Designing a minibinder against an ABM domain-containing protein from Cupriavidus

Target sequence: MIKEIAQITIKPGMDKQFEHGVSQATPLFLRSHGCHGVQLFRSIEQPDQYTLVVDWETVDDHMVLFRESPEFQQWRGLVAETFAAPPHVHHESKVL

Starting binder: MSEEERRERYRLAIETYNEMEELEFAMLEEAKANGESEETTEAIEALFFFLYYLMLQYYFRRQ

A model of the two together, with the target as the first chain:
């Protein structure tokens, strides 16, 4: 089990639109092969910045299967307008 | 393949992924600022979908 960590910066005034878009996208992630969870966090210090955390069984489930899927295109359609900058993505494994 | 080789492959793949996302974002923003057609923005998106496919072949289909 690994975590996709997406660091996302949102345009001024579009935080509710973004949060709603992620809520609508949650079932798209959860029905994707290998996905076990979706969480969204908002920075306290810089409230235009969010962290999306997605639980995948493998890195390949995210980078190969999800990225090639219709669910990925639907995800981008729900949220991409709100992005002030391209999301930055990396992967982590839980150690504790 | 060694664990070190696998980690380096993932590192290069995610670095390439993030760089491709940055370029796509910049090209789409420039196209919108210039008032280019929806056909142009759709072509940019299709280009990067194909480039992502090539990246997958290069980094993830190795034996």
């Amino acid at each position: 089990m690994i975590k996709e960590i997406a660091q996302i910066t949102i345009k001024p005034g579009m935080d509710k639109q973004f949060e709603h878009g992620v809520s609508q996208a949650t079932p798209l992630f959860l029905r994707s092969h290998g996905c076990h969870g979706v969480q969204l966090f908002r920075s306290i210090e810089q409230p235009d910045q969010y962290t999306l955390v997605v639980d995948w069984e493998t890195v390949d489930d995210h980078m190969v299967l999800f990225r090639e899927s219709p669910e990925f295109q639907q995800w981008r359609g729900l949220v991409a307008e709100t992005f002030a900058a391209p999301p930055h993505v990396h992967h982590e494994s839980k150690v504790l | 393949m060694s664990e070190e080789e696998r980690r380096e492959r993932y590192r290069l793949a995610i670095e390439t992924y993030n760089e491709m996302e940055e370029l796509e974002f910049a090209m789409l923003e420039e196209a919108k600022a210039n008032g280019e057609s929806e056909e142009t923005t759709e072509a940019i998106e299709a280009l990067f979908f194909f480039l992502y496919y090539l990246m997958l072949q290069y980094y993830f289909r190795r034996q």

Every structure and binding outcome here is a computed prediction, not a measurement.

1. The binder's Leu56, on helix 2, rests against target Val64 and Glu68. Does L56A improve binding? Yes, predicted binding goes up. Ala56 keeps only Val64, while binder Ile14 reaches target His90 and binder Phe60 reaches target Val59. A smaller side chain may let the helices settle closer. This candidate becomes the template, the best design so far and the base for further swaps.

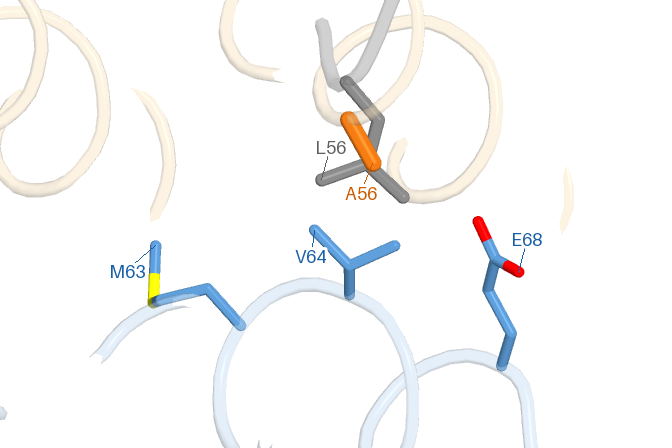
L56A with target Met63, Val64 and Glu68, showing the old side chain in gray, the new in orange and target residues in blue. These views use one predicted model apiece and draw its polar contacts as dashes; the discussion ignores those that don't recur across predictions.

2. Binder Asn18, on helix 1, touches target His88 and Val89 and hydrogen-bonds to the latter's backbone; binder Tyr53 touches target Glu68. Do N18H and Y53H hurt? Yes, modelled binding suffers. His53 adds a hydrogen bond to Glu68, but His18 loses Val89, as do binder Ile14 and Tyr17. Loosening that target strand probably outweighs the new bond.

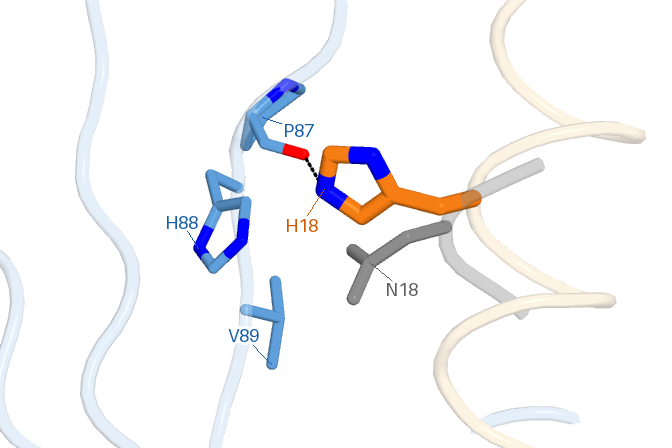
N18H beside target Pro87, His88 and Val89.

3. Binder Phe49 lies against target Gln73, and binder Tyr52 against target Arg67. Where does F49V with Y52E land? Below the template in predicted binding. Glu52 forms a salt bridge with Arg67, but Val49 only grazes Gln73. The charge pair apparently cannot make up for the lost aromatic packing.

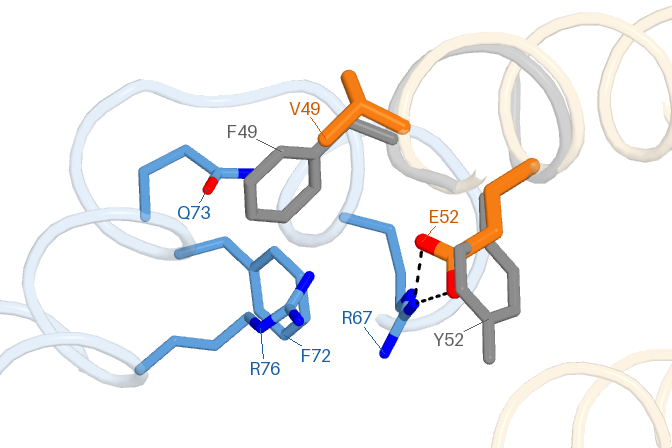
F49V and Y52E with target Arg67, Phe72, Gln73 and Arg76.

4. Binder Asn18 holds the target's Val89 backbone, and binder Tyr53 meets target Glu68. Do N18L and Y53K help? No, predicted binding is far worse. The binder cannot be placed reliably, so there are no contacts to interpret, though leucine's side chain cannot supply asparagine's hydrogen bond.

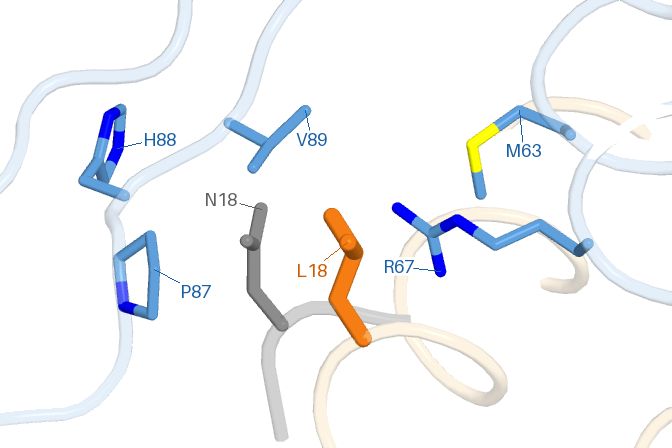
N18L with target Met63, Arg67, Pro87, His88 and Val89.

5. Binder Tyr10 touches target Val59 and hydrogen-bonds to Asp60; binder Glu21 pairs with target Arg67 and Arg76. Do Y10M and E21W hurt? Yes, computed binding drops. Met10 keeps only Val59, and Trp21 trades the salt bridges for target Pro87 and Val89. The lost polar contacts may matter, or the large ring may displace binder Ile14, which leaves target Val89 and His90.

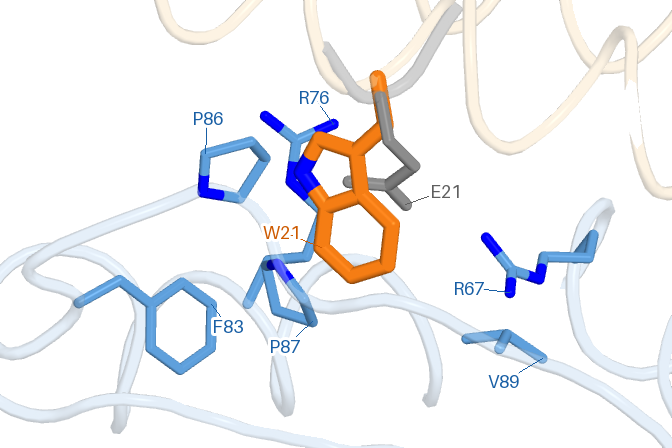
E21W among target Arg67, Arg76, Phe83, Pro86, Pro87 and Val89.

6. Binder Phe49 and Tyr52 contact target Gln73 and Arg67, respectively. Where does F49D with Y52F land? Above the template in predicted binding, so both swaps carry forward. Asp49 forms salt bridges with target Arg67 and Arg76 and hydrogen-bonds to Gln73, while Phe52 stays on Arg67. Binder Glu21 gives up both arginines, suggesting that position 49 is a better seat for an acid, although neither swap is tested alone.

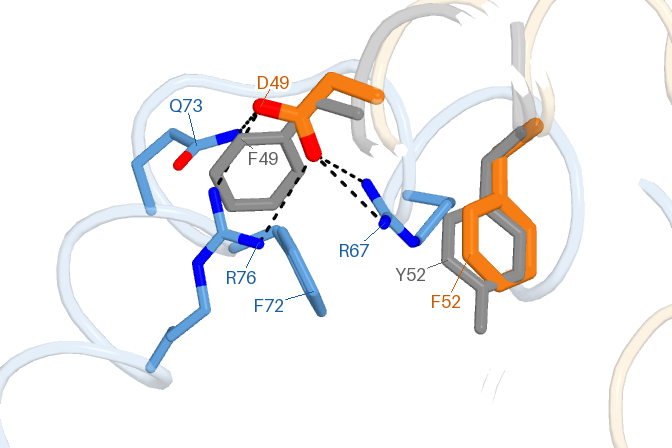
F49D and Y52F with target Arg67, Phe72, Gln73 and Arg76.

7. Binder Arg61 sits in a loop, without lasting target contact. Does R61K help? No, predicted binding stays about the same. Lys61 is equally unengaged, which probably explains why, and a new salt bridge from binder Arg62 to target Glu68 brings no evident gain. The template stands.

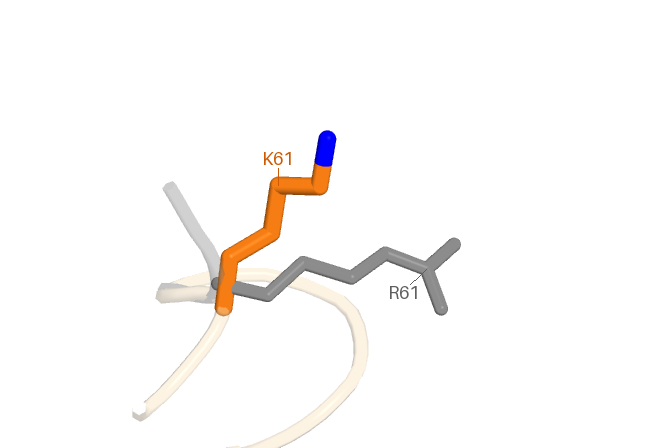
R61K, with no target residue near enough to draw.

8. Binder Phe52 leans on target Arg67, and binder Phe60 covers target Val59, Asp60, Met63 and Val64. Do F52Y and F60L hurt? No, they are predicted to be essentially neutral, and the template stays. Tyr52 keeps Arg67, while Leu60 keeps only Val64, which binder Arg61 now also touches. The ring's broad reach at position 60 seems dispensable.

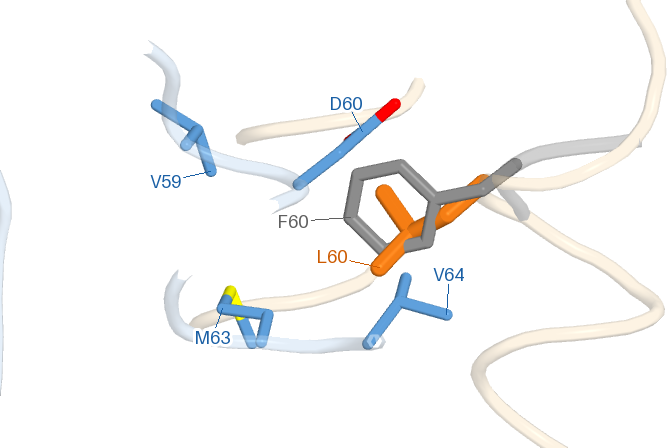
F60L against target Val59, Asp60, Met63 and Val64.

9. Binder Ala56 sits against target Val64. Where does A56V land? Below the template in modelled binding. Val56 still meets Val64, but binder Glu45 loses target Arg76 and binder Phe60 loses target Val59. With leucine also trailing alanine, this spot appears to have little spare room.

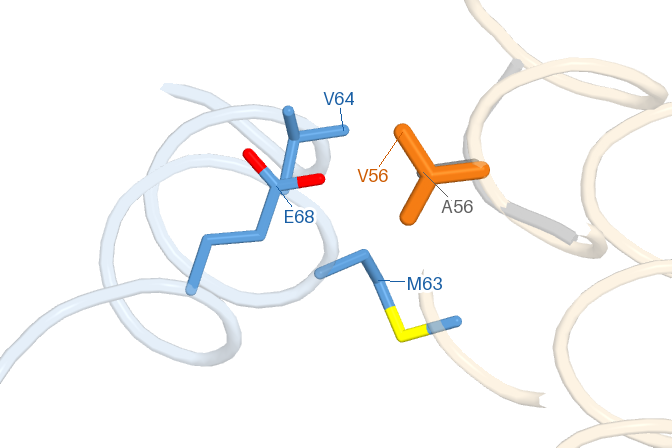
A56V with target Met63, Val64 and Glu68.

10. Binder Glu21 now only brushes target Arg67 and Pro86, and binder Glu22 rests on that proline. Do E21D and E22K help? No, computed binding is about the same, and neither is kept. Asp21 skims target Pro86 and Pro87, and Lys22 retains Pro86, a contact that seems indifferent to charge.

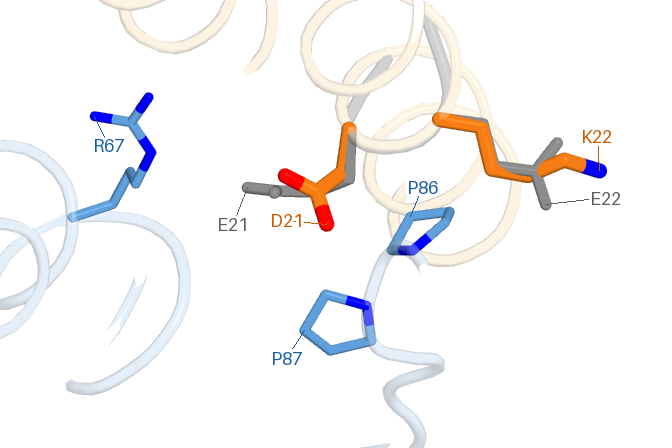
E21D and E22K near target Arg67, Pro86 and Pro87.

11. Binder Ile14 nestles among target Met63, Val89, His90 and His91, and binder Glu45 touches target Arg76. Do I14L and E45Q hurt? No, the predicted effect is essentially neutral, leaving the template unchanged. Leu14 keeps all but His91, and Gln45 stays on Arg76. Similarly sized side chains seem to do the same job.

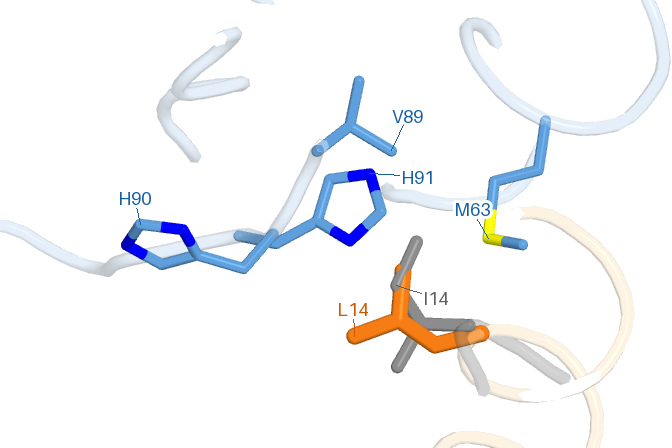
I14L with target Met63, Val89, His90 and His91.

12. Binder Asp49 engages target Arg67, Gln73 and Arg76, with binder Phe52 also on Arg67. Where does D49Q with F52Y land? Below the template in predicted binding. Gln49 keeps the Gln73 hydrogen bond but loses both salt bridges, while Tyr52 holds Arg67. The missing charge is the likelier cause, since candidate 8 tolerates Tyr52.

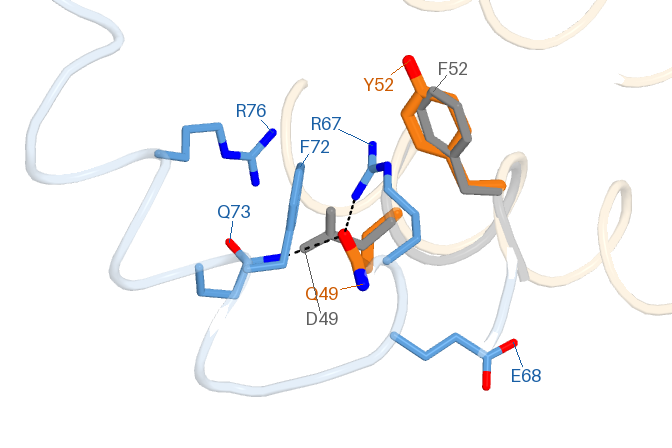
D49Q and F52Y with target Arg67, Glu68, Phe72, Gln73 and Arg76.

13. Binder Asn18 bonds to the target's Val89 backbone, and binder Phe25 lies along the target loop from Phe83 to Pro86. Do N18D and F25Y help? No, modelled binding is far worse, and no dependable arrangement of the complex emerges. Burying a charge or a hydroxyl could be costly, but contacts cannot settle the cause.

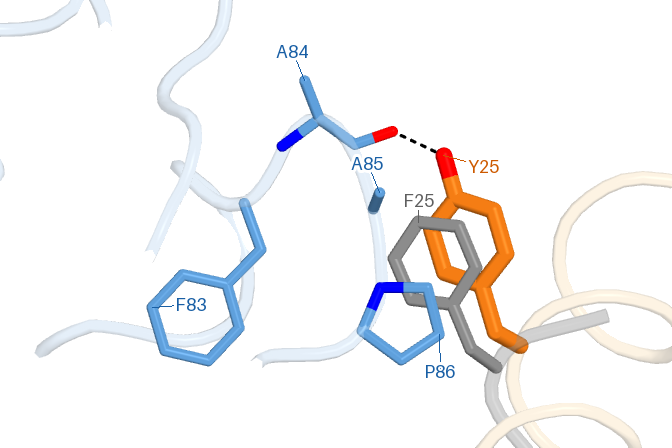
F25Y beside target Phe83, Ala84, Ala85 and Pro86.

14. Binder Ile14 contacts target Met63 and Val89 through His91, while binder Phe48 hardly reaches target Arg67. Do I14Y and F48I hurt? No, predicted binding is essentially unchanged, and the template stays. Tyr14 gives up Met63 and His91 but hydrogen-bonds to target His88, perhaps an even trade. Ile48 remains peripheral.

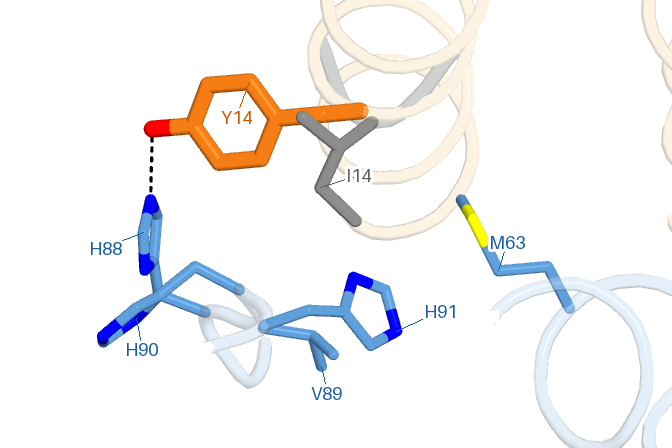
I14Y with target Met63, His88, Val89, His90 and His91.

15. Binder Asn18 sits on target His88 and Val89. Where does N18S alone land? Far below the template in computed binding. Ser18 makes no lasting contact, and binder Ile14 loses target Val89, His90 and His91. Serine is probably too short to reach the backbone and anchor helix 1 to this strand.

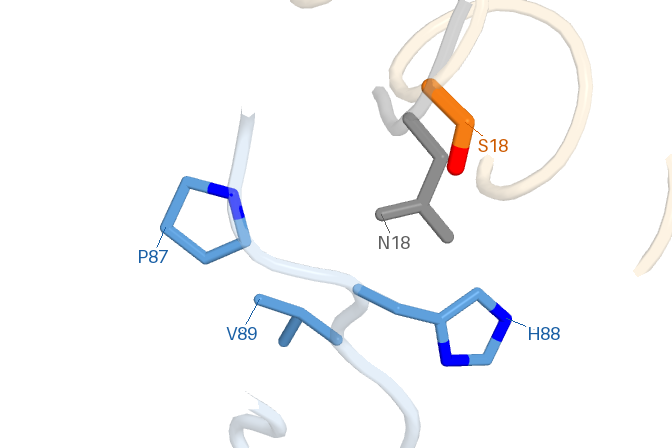
N18S beside target Pro87, His88 and Val89.

16. Binder Asn18 meets target His88 and Val89, and binder Glu45 meets target Arg76. Do N18W and E45D help? No, predicted binding falls sharply. Trp18 keeps His88 and a hydrogen bond to the Val89 backbone, yet binder Ile14 comes off the strand, and Asp45 only grazes Arg76. The bond alone seems insufficient, perhaps because tryptophan's bulk props the surfaces apart.

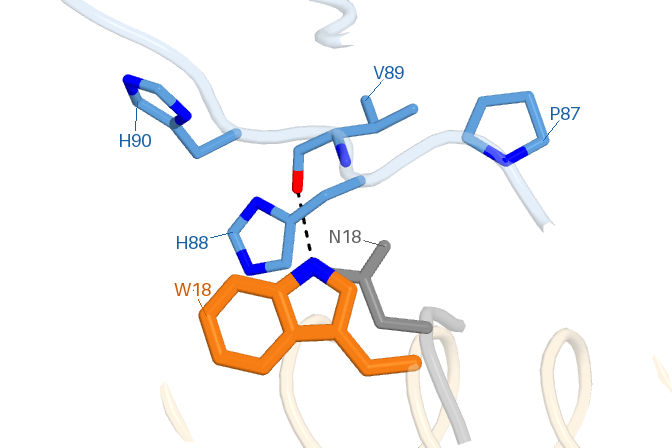
N18W with target Pro87, His88, Val89 and His90.

17. Binder Ala13 just brushes target Met63, and binder Phe52 presses on target Arg67. Do A13V and F52Q hurt? Yes, modelled binding suffers badly. Val13 has no stable target contact, Gln52 scarcely reaches Arg67, and binder Tyr10 loses its hydrogen bond to target Asp60. Removing the ring from the arginine is a plausible cause, though valine may also disturb helix 1.

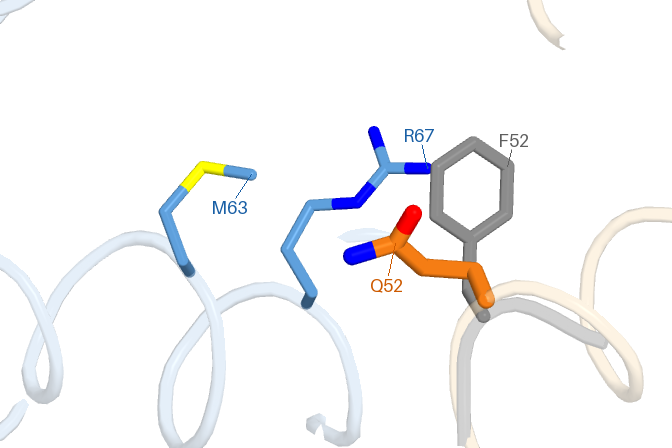
F52Q with target Met63 and Arg67.

18. Binder Asn18 holds target His88 and Val89, and binder Phe60 spans target Val59, Asp60, Met63 and Val64. Where does N18S with F60L land? Below the template in predicted binding. Ser18 only skims Val89, and Leu60 keeps just Val64. Given candidate 15, the lost backbone bond is the likely cause.

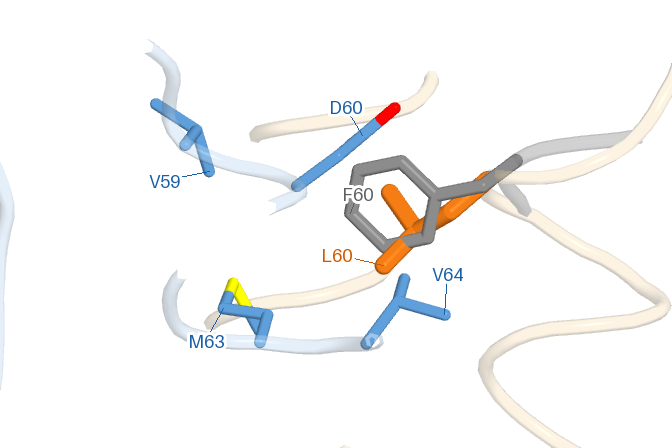
F60L with target Val59, Asp60, Met63 and Val64.

19. Binder Glu21 lightly touches target Arg67 and Pro86, and binder Phe60 covers the target patch around Met63. Do E21I and F60L help? Yes, predicted binding goes up, and both are kept. Ile21 settles on target Pro86 and Pro87, Leu60 meets target Met63 and Val64, and binder Arg61 also reaches Val64. A nonpolar side chain plausibly suits the proline rings better than an underused acid, though neither swap is tested alone.

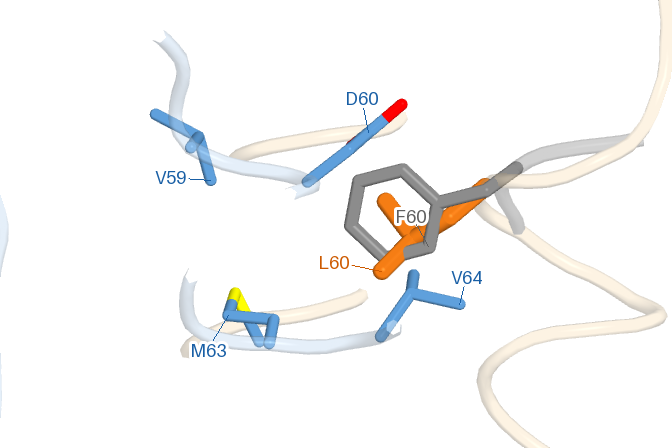
F60L beside target Val59, Asp60, Met63 and Val64.

Candidate 19 is the best overall, carrying E21I, F49D, Y52F, L56A and F60L. Its interface is modelled with confidence, and it is predicted to bind far better than the starting binder.

Final binder: MSEEERRERYRLAIETYNEMIELEFAMLEEAKANGESEETTEAIEALFDFLFYLMAQYYLRRQ

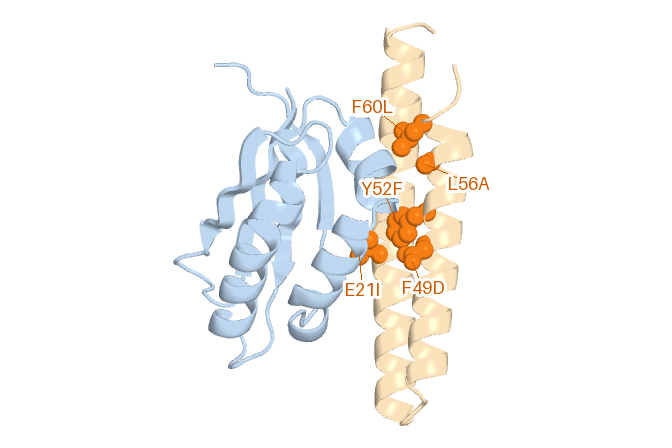
The whole final complex, with the target in pale blue, the binder in pale orange and side chains that differ from the start as orange spheres.

On the binder's helix 1, the predictions favor Asn18 above all, bonded to the target's Val89 backbone. Nearby, they favor a sizeable hydrophobic or aromatic residue at binder position 14 and, together with Leu60, isoleucine at 21 against the target's prolines. Binder Tyr10, Tyr17, Glu24 and Phe25 also line the interface, but their individual worth is untested.

On helix 2, the predictions favor an acid at 49 facing target Arg67 and Arg76, an aromatic ring at 52 against Arg67, a small residue at 56 beside target Val64, and a hydrophobic one at 60. They argue against replacing binder Asn18, enlarging Ala56, or making combinations that remove the charge at 49 or the ring at 52.